# Nanobody substitutions against an Actinomycetes thioredoxin family protein

Target, a thioredoxin family protein from Actinomycetes: MTRQRRQIILLTQADCALCDHAKRVLVRVAADHPLAVEEIGLDTPAGRDLAVRHGVLFAPGVLLDGTPFGYGRLSEKKLRKALTRHAPPRTHE

Starting nanobody, numbered sequentially along the chain: EVQLVESGGGLVQPGGSLRLSCAASGSIDGIDVMAWYRQAPGKGRELVAGIKSDGITNYADSVKGRFTISRDNAKNTLYLQMNSLRPEDTAVYYCAFPDPVDGGAWGTPYWGQGTLVTVSS

A model of the two together, with the target as the first chain:
Amino acid sequence: MTRQRRQIILLTQADCALCDHAKRVLVRVAADHPLAVEEIGLDTPAGRDLAVRHGVLFAPGVLLDGTPFGYGRLSEKKLRKALTRHAPPRTHE
Amino acid sequence: EVQLVESGGGLVQPGGSLRLSCAASGSIDGIDVMAWYRQAPGKGRELVAGIKSDGITNYADSVKGRFTISRDNAKNTLYLQMNSLRPEDTAVYYCAFPDPVDGGAWGTPYWGQGTLVTVSS
């Protein structure tokens, strides 16, 4: 079964207004698009590793289906545009 | 292509201070975010501090209140003022900024070569 649910990892810090903004955006988008959202602190080993691997230089970091989507201010419009594509492509070749 | 050179590392006693510099070979105008990472022996790199072009900063919890990131666009230089240094701050410190030619996508950051900070009695 092809999974239609898109995976969001949100990399956060304490006292982060842009992180709070991103959470509000994700709540609104999740009402219209099936999302699995995982929040990981940048002060955790997992969050540090993801930030390094994906070049995150400022909180929050956003990964969509395991690839970097952006960091800093999350754009609802850009996210919705990215999600209107079909489920993540299967690699069958 | 932009080169980054870190300097200012050295051996310092606990409680001491160091100021790290990261000189860019080209203009940093138009670069919105720059950051410092560090790598302690036997560990992965971690984000220490970031600064935006408008002056907004982020810090790892482990350095808040002790480290101050700043930038000087006229000198094409990023700084990290490190106060109240502790042995756990021992690491190679790297500056990083995004690849400016990869505008709409996430790119591999440019990394400097690193400067060693050793905090030891």

All structures and outcomes here are computed predictions, and no affinity is measured.

## V33A + K52I + P98D + W106Y

The binder's Val33 (CDR1) contacts target Leu57, Phe58 and Tyr71, and Lys52 (CDR2) meets Phe58. In CDR3, Pro98 rests on Leu57 and Trp106 on Thr67, Pro68 and Phe69. How does replacing all four compare with the start?

Result: Predicted binding is improved, making this the current lead. Ala33 loses Phe58, Ile52 keeps it, Asp98 hydrogen-bonds to Tyr71, and Tyr106 lies along Phe69, Gly70 and Tyr71. The hydrogen bond and a nonpolar partner for Phe58 may both help, though neither is isolated.

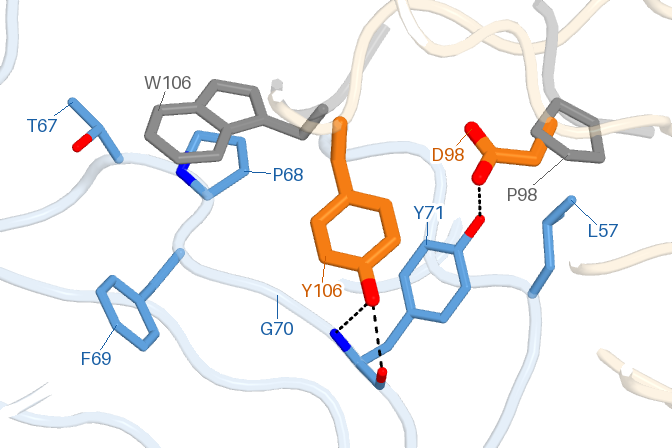
W106Y and P98D near target Leu57, Phe69 and Tyr71, with old side chains gray, new ones orange and target residues blue. Only one of the repeated predictions is pictured each time, with dashes for its possible hydrogen bonds; the discussion ignores those that don't recur across predictions.

## T57L + N58F

In CDR2, Thr57 grazes target Phe58 and Asn58 packs against it. What do greasier side chains do here?

Result: The design is far inferior by the score and has no reliable pose. Asn58 hydrogen-bonds to the target's Ala59 backbone in the starting model, which phenylalanine's side chain cannot do.

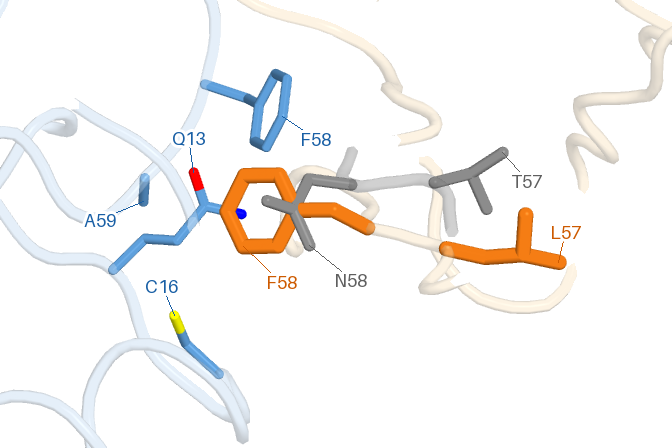
N58F and T57L near target Gln13, Phe58 and Ala59.

## A33G + I52K

Binder Ala33 touches target Leu57 and Tyr71, and Ile52 touches Phe58. What follows from trimming one and restoring lysine at the other?

Result: Predicted binding is greatly reduced. Gly33 hardly reaches its partners, though Lys52 still meets Phe58. Binder Lys64 loses its salt bridge to target Asp15, and Tyr106 loses Gly70. Thinner nonpolar packing may loosen the wider interface.

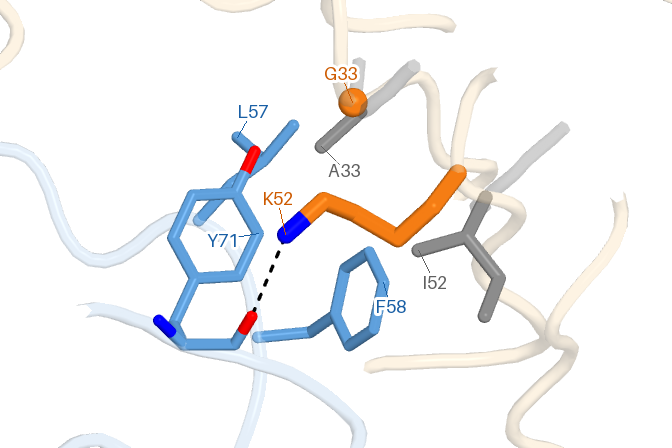
I52K and A33G with target Leu57, Phe58 and Tyr71.

## I51V + A96F + D98S + P109V

Binder Ile51 brushes target Phe58, and Ala96 brushes Leu57. Asp98 hydrogen-bonds to Tyr71, while Pro109 sits on Gly55 and Leu57. How does this set fare?

Result: It is predicted to impair binding severely, leaving no dependable pose. Crowding by Phe96 or loss of the aspartate's hydrogen bond could be responsible.

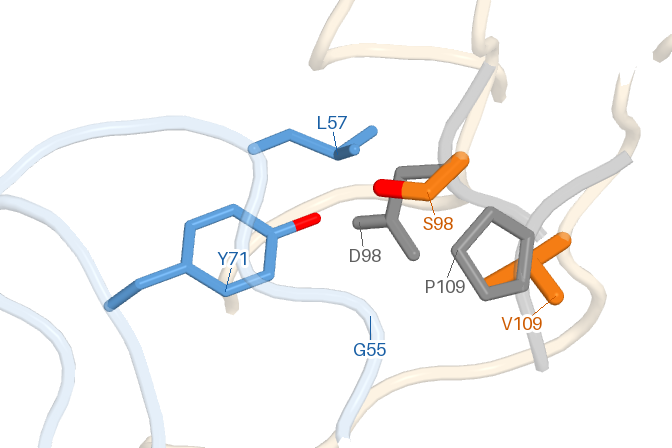
D98S and P109V overlaid on the earlier pose, near target Gly55, Leu57 and Tyr71.

## A33L + F97Y

Binder Ala33 contacts target Leu57 and Tyr71, while Phe97 in CDR3 just reaches Leu57. What happens when both grow?

Result: The score is far inferior, and the placement is uncertain. Leucine may overfill the space at 33, although the added hydroxyl at 97 could also matter.

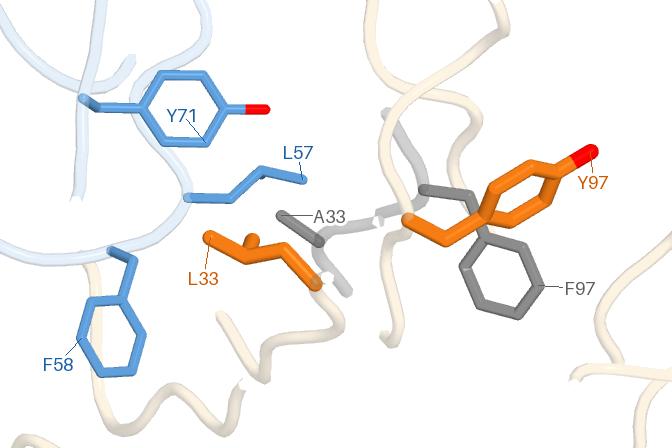
A33L and F97Y near target Leu57, Phe58 and Tyr71.

## N58F + Y59E

Binder Asn58 lies against target Phe58, and Tyr59 skims Gln13. How does an aromatic ring followed by an acid compare?

Result: Predicted binding is sharply reduced, with no trustworthy pose. A second setback involving N58F casts suspicion on it, without clearing Glu59.

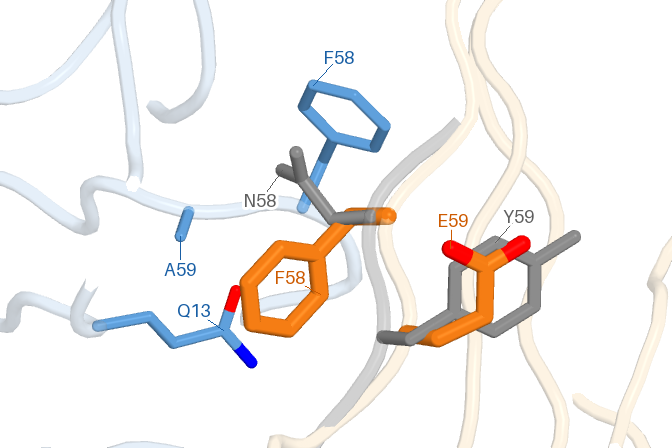
N58F and Y59E overlaid on the earlier pose, near target Gln13, Phe58 and Ala59.

## G50N + N58Y

Gly50 in CDR2 lightly touches target Leu57 and Phe58, and binder Asn58 packs on the latter. What do larger polar residues bring?

Result: This pair is predicted to impair binding greatly, and no pose is convincing. Position 58 may not suit a ring, or position 50 may lack room for a side chain.

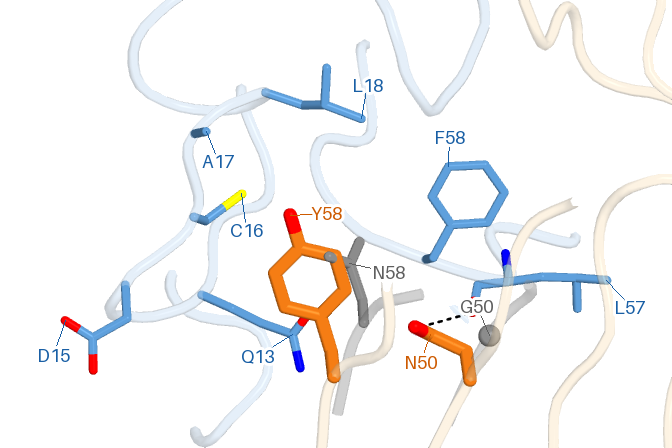
N58Y and G50N near target Gln13, Leu18, Leu57 and Phe58.

## G50Y + D102F

Binder Gly50 borders target Leu57 and Phe58, while Asp102 in CDR3 has no consistent partner. What is the effect of two new rings?

Result: The design is far inferior by the score and cannot be placed reliably. Tyrosine may obstruct the close approach that glycine permits, though Phe102 may contribute too.

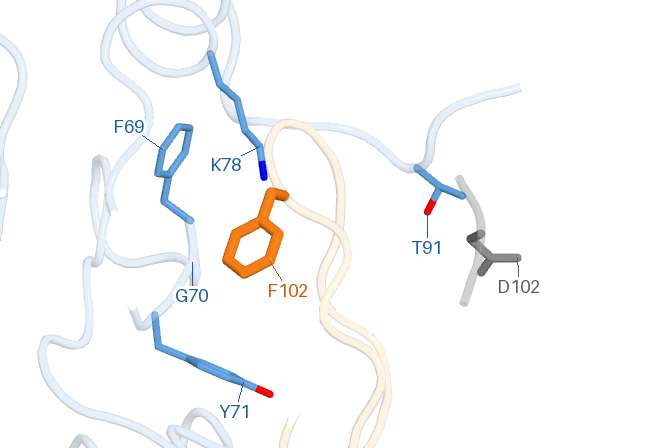
D102F overlaid on the earlier pose, near target Phe69, Tyr71 and Lys78.

## A33M + I51M + A96S + Y106V

Binder Ala33 contacts target Leu57 and Tyr71, Ile51 grazes Phe58, and Ala96 grazes Leu57. Tyr106 covers the strand from Phe69 to Tyr71. How do these substitutions compare?

Result: Predicted binding is much reduced, with no settled pose. Methionine may be too long for 33, and valine too short to cover the strand.

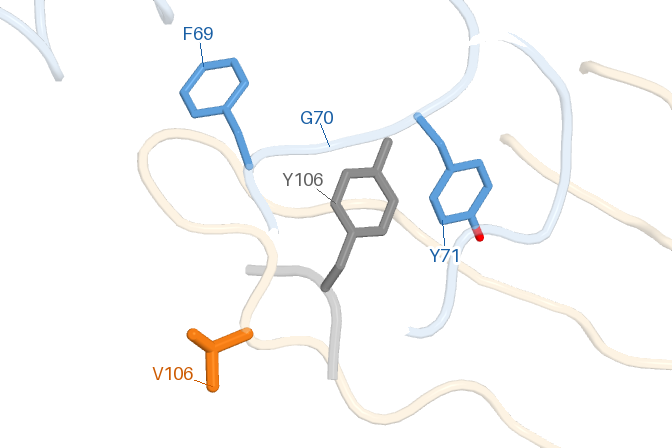
Y106V beside target Phe69, Gly70 and Tyr71.

## G50N + Y59H + F97A + Y106K

The binder makes light contacts through Gly50 with target Leu57 and Phe58, Tyr59 with Gln13, and Phe97 with Leu57. Tyr106 lies on Phe69, Gly70 and Tyr71. What does changing them together do?

Result: The score is far inferior, and the pose is unresolved. Filling position 50 and removing rings at 97 and 106 are all plausible causes.

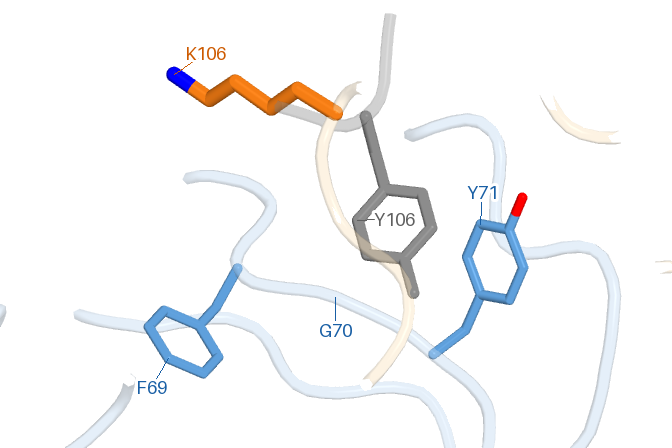
Y106K beside target Phe69, Gly70 and Tyr71.

## G30N + I51V

Gly30 in CDR1 has no lasting target contact, and binder Ile51 only brushes target Phe58. Do these peripheral substitutions matter?

Result: They are predicted to improve binding, and the design becomes the current lead. Asn30 still has no steady partner and Val51 still brushes Phe58, so the contacts do not explain the gain.

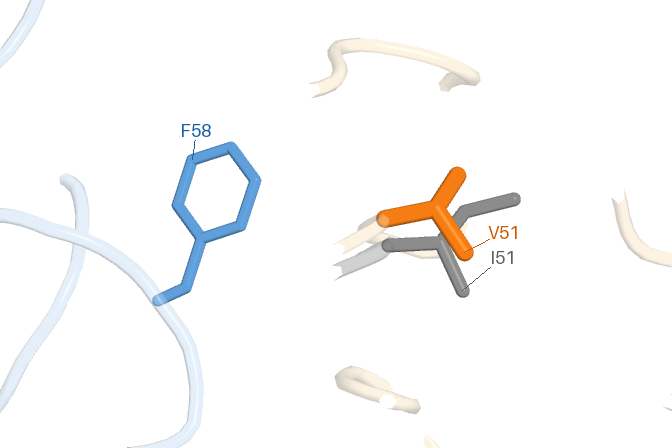
I51V beside target Phe58.

## G50M + A96I

Binder Gly50 skims target Leu57 and Phe58, and Ala96 now packs against Leu57. How does extra hydrophobic bulk fare?

Result: Predicted binding is greatly reduced, and the pose shifts. Met50 packs on Phe58, but Ile96 hardly touches Leu57, which also loses binder Ala33 and Ala35. Binder Tyr37 moves its hydrogen bond from the target's Ala51 backbone to that of Leu57. The bulk appears to push Leu57 out of its seat.

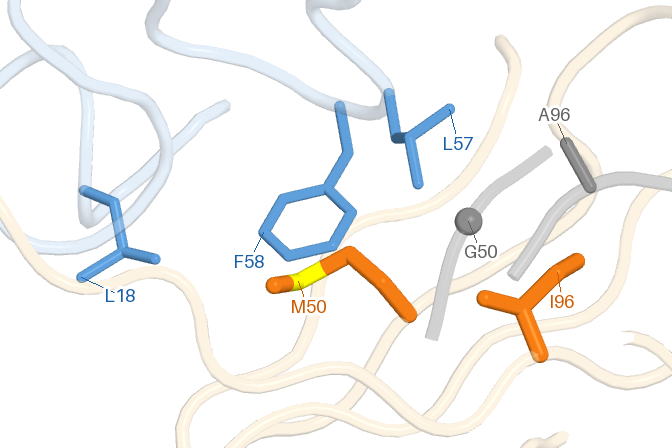
G50M and A96I with target Leu18, Leu57 and Phe58.

## A35L + D54N

Ala35 in CDR1 contacts target Leu57, and Asp54 in CDR2 forms a salt bridge with Arg73. What comes of enlarging one and neutralizing the other?

Result: The design is far inferior by the score, without a credible pose. Leu35 may crowd Leu57, and asparagine lacks the charge for a salt bridge.

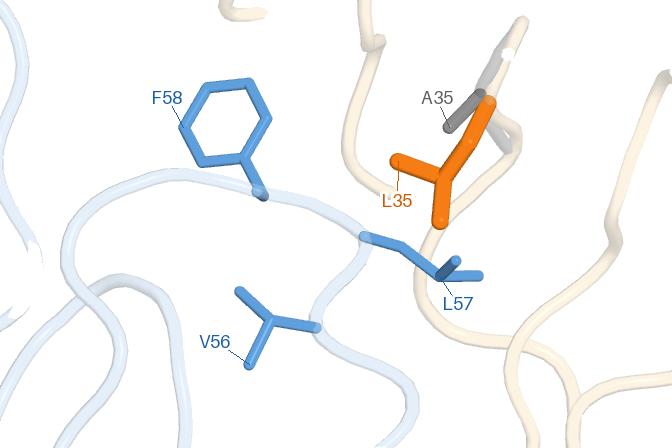
A35L overlaid on the earlier pose, near target Val56, Leu57 and Phe58.

## A33V + Y106W

Binder Ala33 meets target Leu57 and Tyr71, while Tyr106 spans Phe69 to Tyr71. What happens when both revert to the starting residues?

Result: Predicted binding is reduced. Val33 adds Phe58, and Trp106 adds Pro68 and His54, hydrogen-bonding to the latter's backbone. Binder Tyr37 and Trp111 gain Leu57, while Pro109 loses Gly55. These mostly added contacts do not explain the decline.

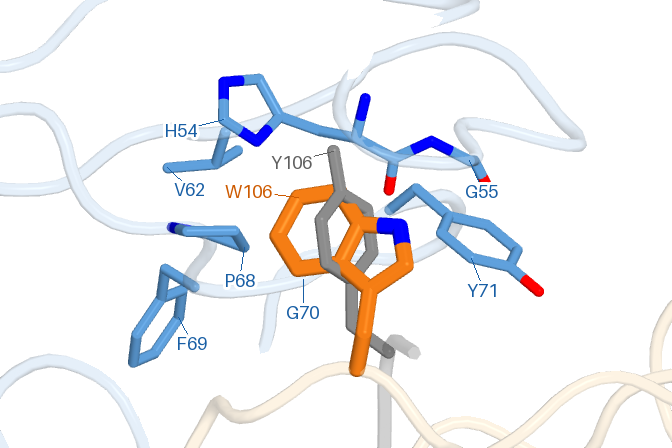
Y106W near target His54, Pro68, Phe69 and Tyr71.

## F97W + Y106K + G107S + P109R

In CDR3, Phe97 grazes target Leu57 and Gly107 grazes His54. Tyr106 rests on Phe69, Gly70 and Tyr71, and Pro109 on Gly55 and Leu57. How does this remodelled loop compare?

Result: It is predicted to impair binding. Arg109 keeps proline's contacts and hydrogen-bonds to the Gly55 backbone, and Trp97 still grazes Leu57. Lys106 and Ser107 find no steady partners, so lost packing on the strand may outweigh the new bond.

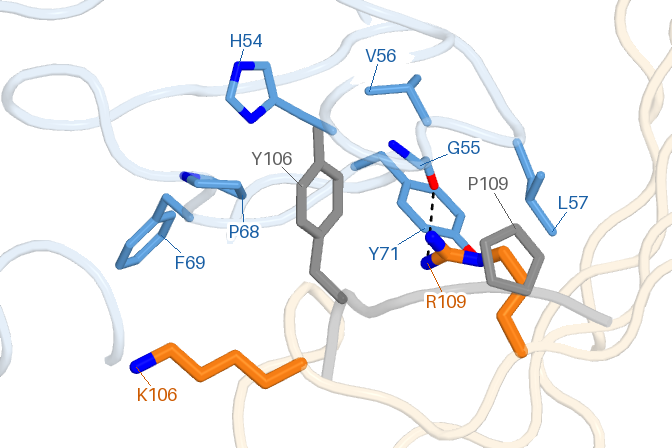
P109R and Y106K near target Gly55, Leu57, Phe69 and Tyr71.

## A33V + D99E

Binder Ala33 touches target Leu57 and Tyr71, while Asp99 in CDR3 has no consistent contact. What does a little more size at each do?

Result: The design is superior by the score and becomes the current lead. Val33 keeps both partners, and Glu99 has no steady one. Binder Tyr37 and Trp111 gain Leu57, while Tyr37 loses its bond to the Ala51 backbone, Arg45 loses Val52, and Pro109 loses Gly55. Closer enclosure of Leu57 may help, but it also appears with A33V + Y106W, so the cause remains uncertain.

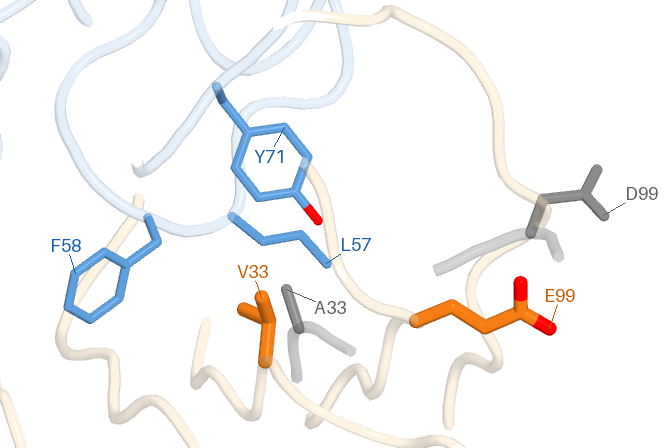
A33V and D99E with target Leu57, Phe58 and Tyr71.

## A35S + G50Q + I52V + D54R

Binder Ala35 contacts target Leu57, Gly50 skims Leu57 and Phe58, Ile52 packs on Phe58, and Asp54 pairs with Arg73. What is the effect of replacing them?

Result: Predicted binding is severely reduced, with no reliable pose. Arg54 would put like charge near Arg73, and Gln50 may crowd the hydrophobic patch.

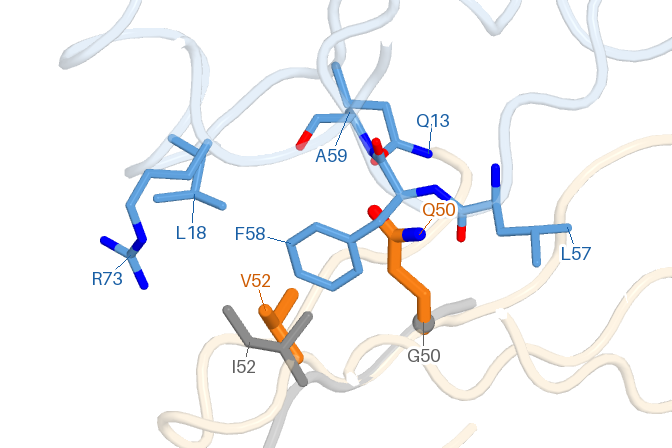
I52V and G50Q overlaid on the earlier pose, near target Leu57, Phe58 and Arg73.

## V33W + V51I + T57L + V101F

Binder Val33 contacts target Leu57 and Tyr71, Val51 and Thr57 brush Phe58, and Val101 in CDR3 packs on Tyr71. How does enlarging all four fare?

Result: The design is far inferior by the score, and its placement is uncertain. Large rings at 33 and 101 may compete for space around Tyr71.

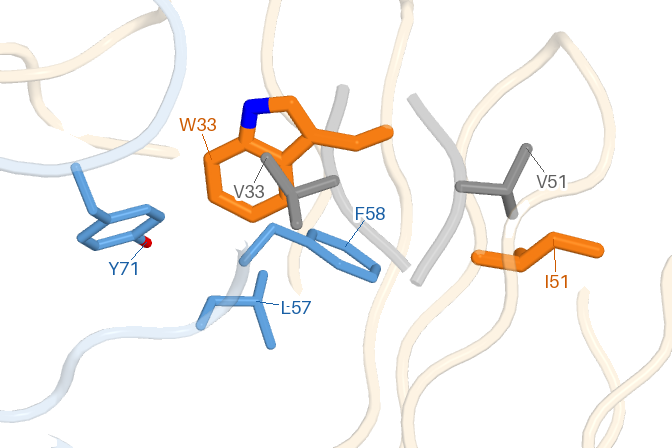
V33W and V51I near target Leu57, Phe58 and Tyr71.

## What the predictions favor

The best design overall comes from A33V + D99E. It carries G30N + I51V + K52I + P98D + D99E + W106Y relative to the start, is far superior to it by the score, and has a confidently modelled interface.

Final sequence: EVQLVESGGGLVQPGGSLRLSCAASGSIDNIDVMAWYRQAPGKGRELVAGVISDGITNYADSVKGRFTISRDNAKNTLYLQMNSLRPEDTAVYYCAFDEPVDGGAYGTPYWGQGTLVTVSS

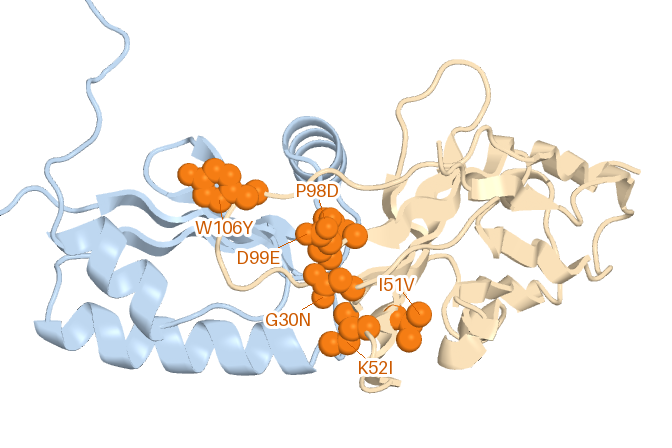
The final complex, with the target pale blue, the binder pale orange and side chains differing from the start as orange spheres.

The predictions favor a close, uncrowded fit around target Leu57 and Phe58. Leu57 is surrounded by binder residues including Val33, Ala35, Ala96 and Pro109, with framework Tyr37, Leu47 and Trp111. Phe58 meets nonpolar Ile52 and Ile56, and Asn58, which also hydrogen-bonds to the target's Ala59 backbone.

Along the target's strand, binder Asp98 hydrogen-bonds to Tyr71, Val101 packs against it, and Ala105 pairs backbones with Phe69. Tyrosine at 106 is retained in every improved design, although it is not among the final model's main contacts. Complementary charges complete the interface: binder Glu46, Asp54, Lys64 and Asp102 pair with target Arg48, Arg73, Asp15 and Lys78, respectively.

Because every substitution comes with others, the preferences for single positions are inferences. The predictions favor alanine or valine at binder position 33, alanine at 35 and 96, glycine at 50, isoleucine at 52, asparagine at 58, and aspartate at 54 and 98. They disfavor added bulk around target Leu57 and Phe58, rings at binder position 58, and loss of the negative charge facing target Arg73.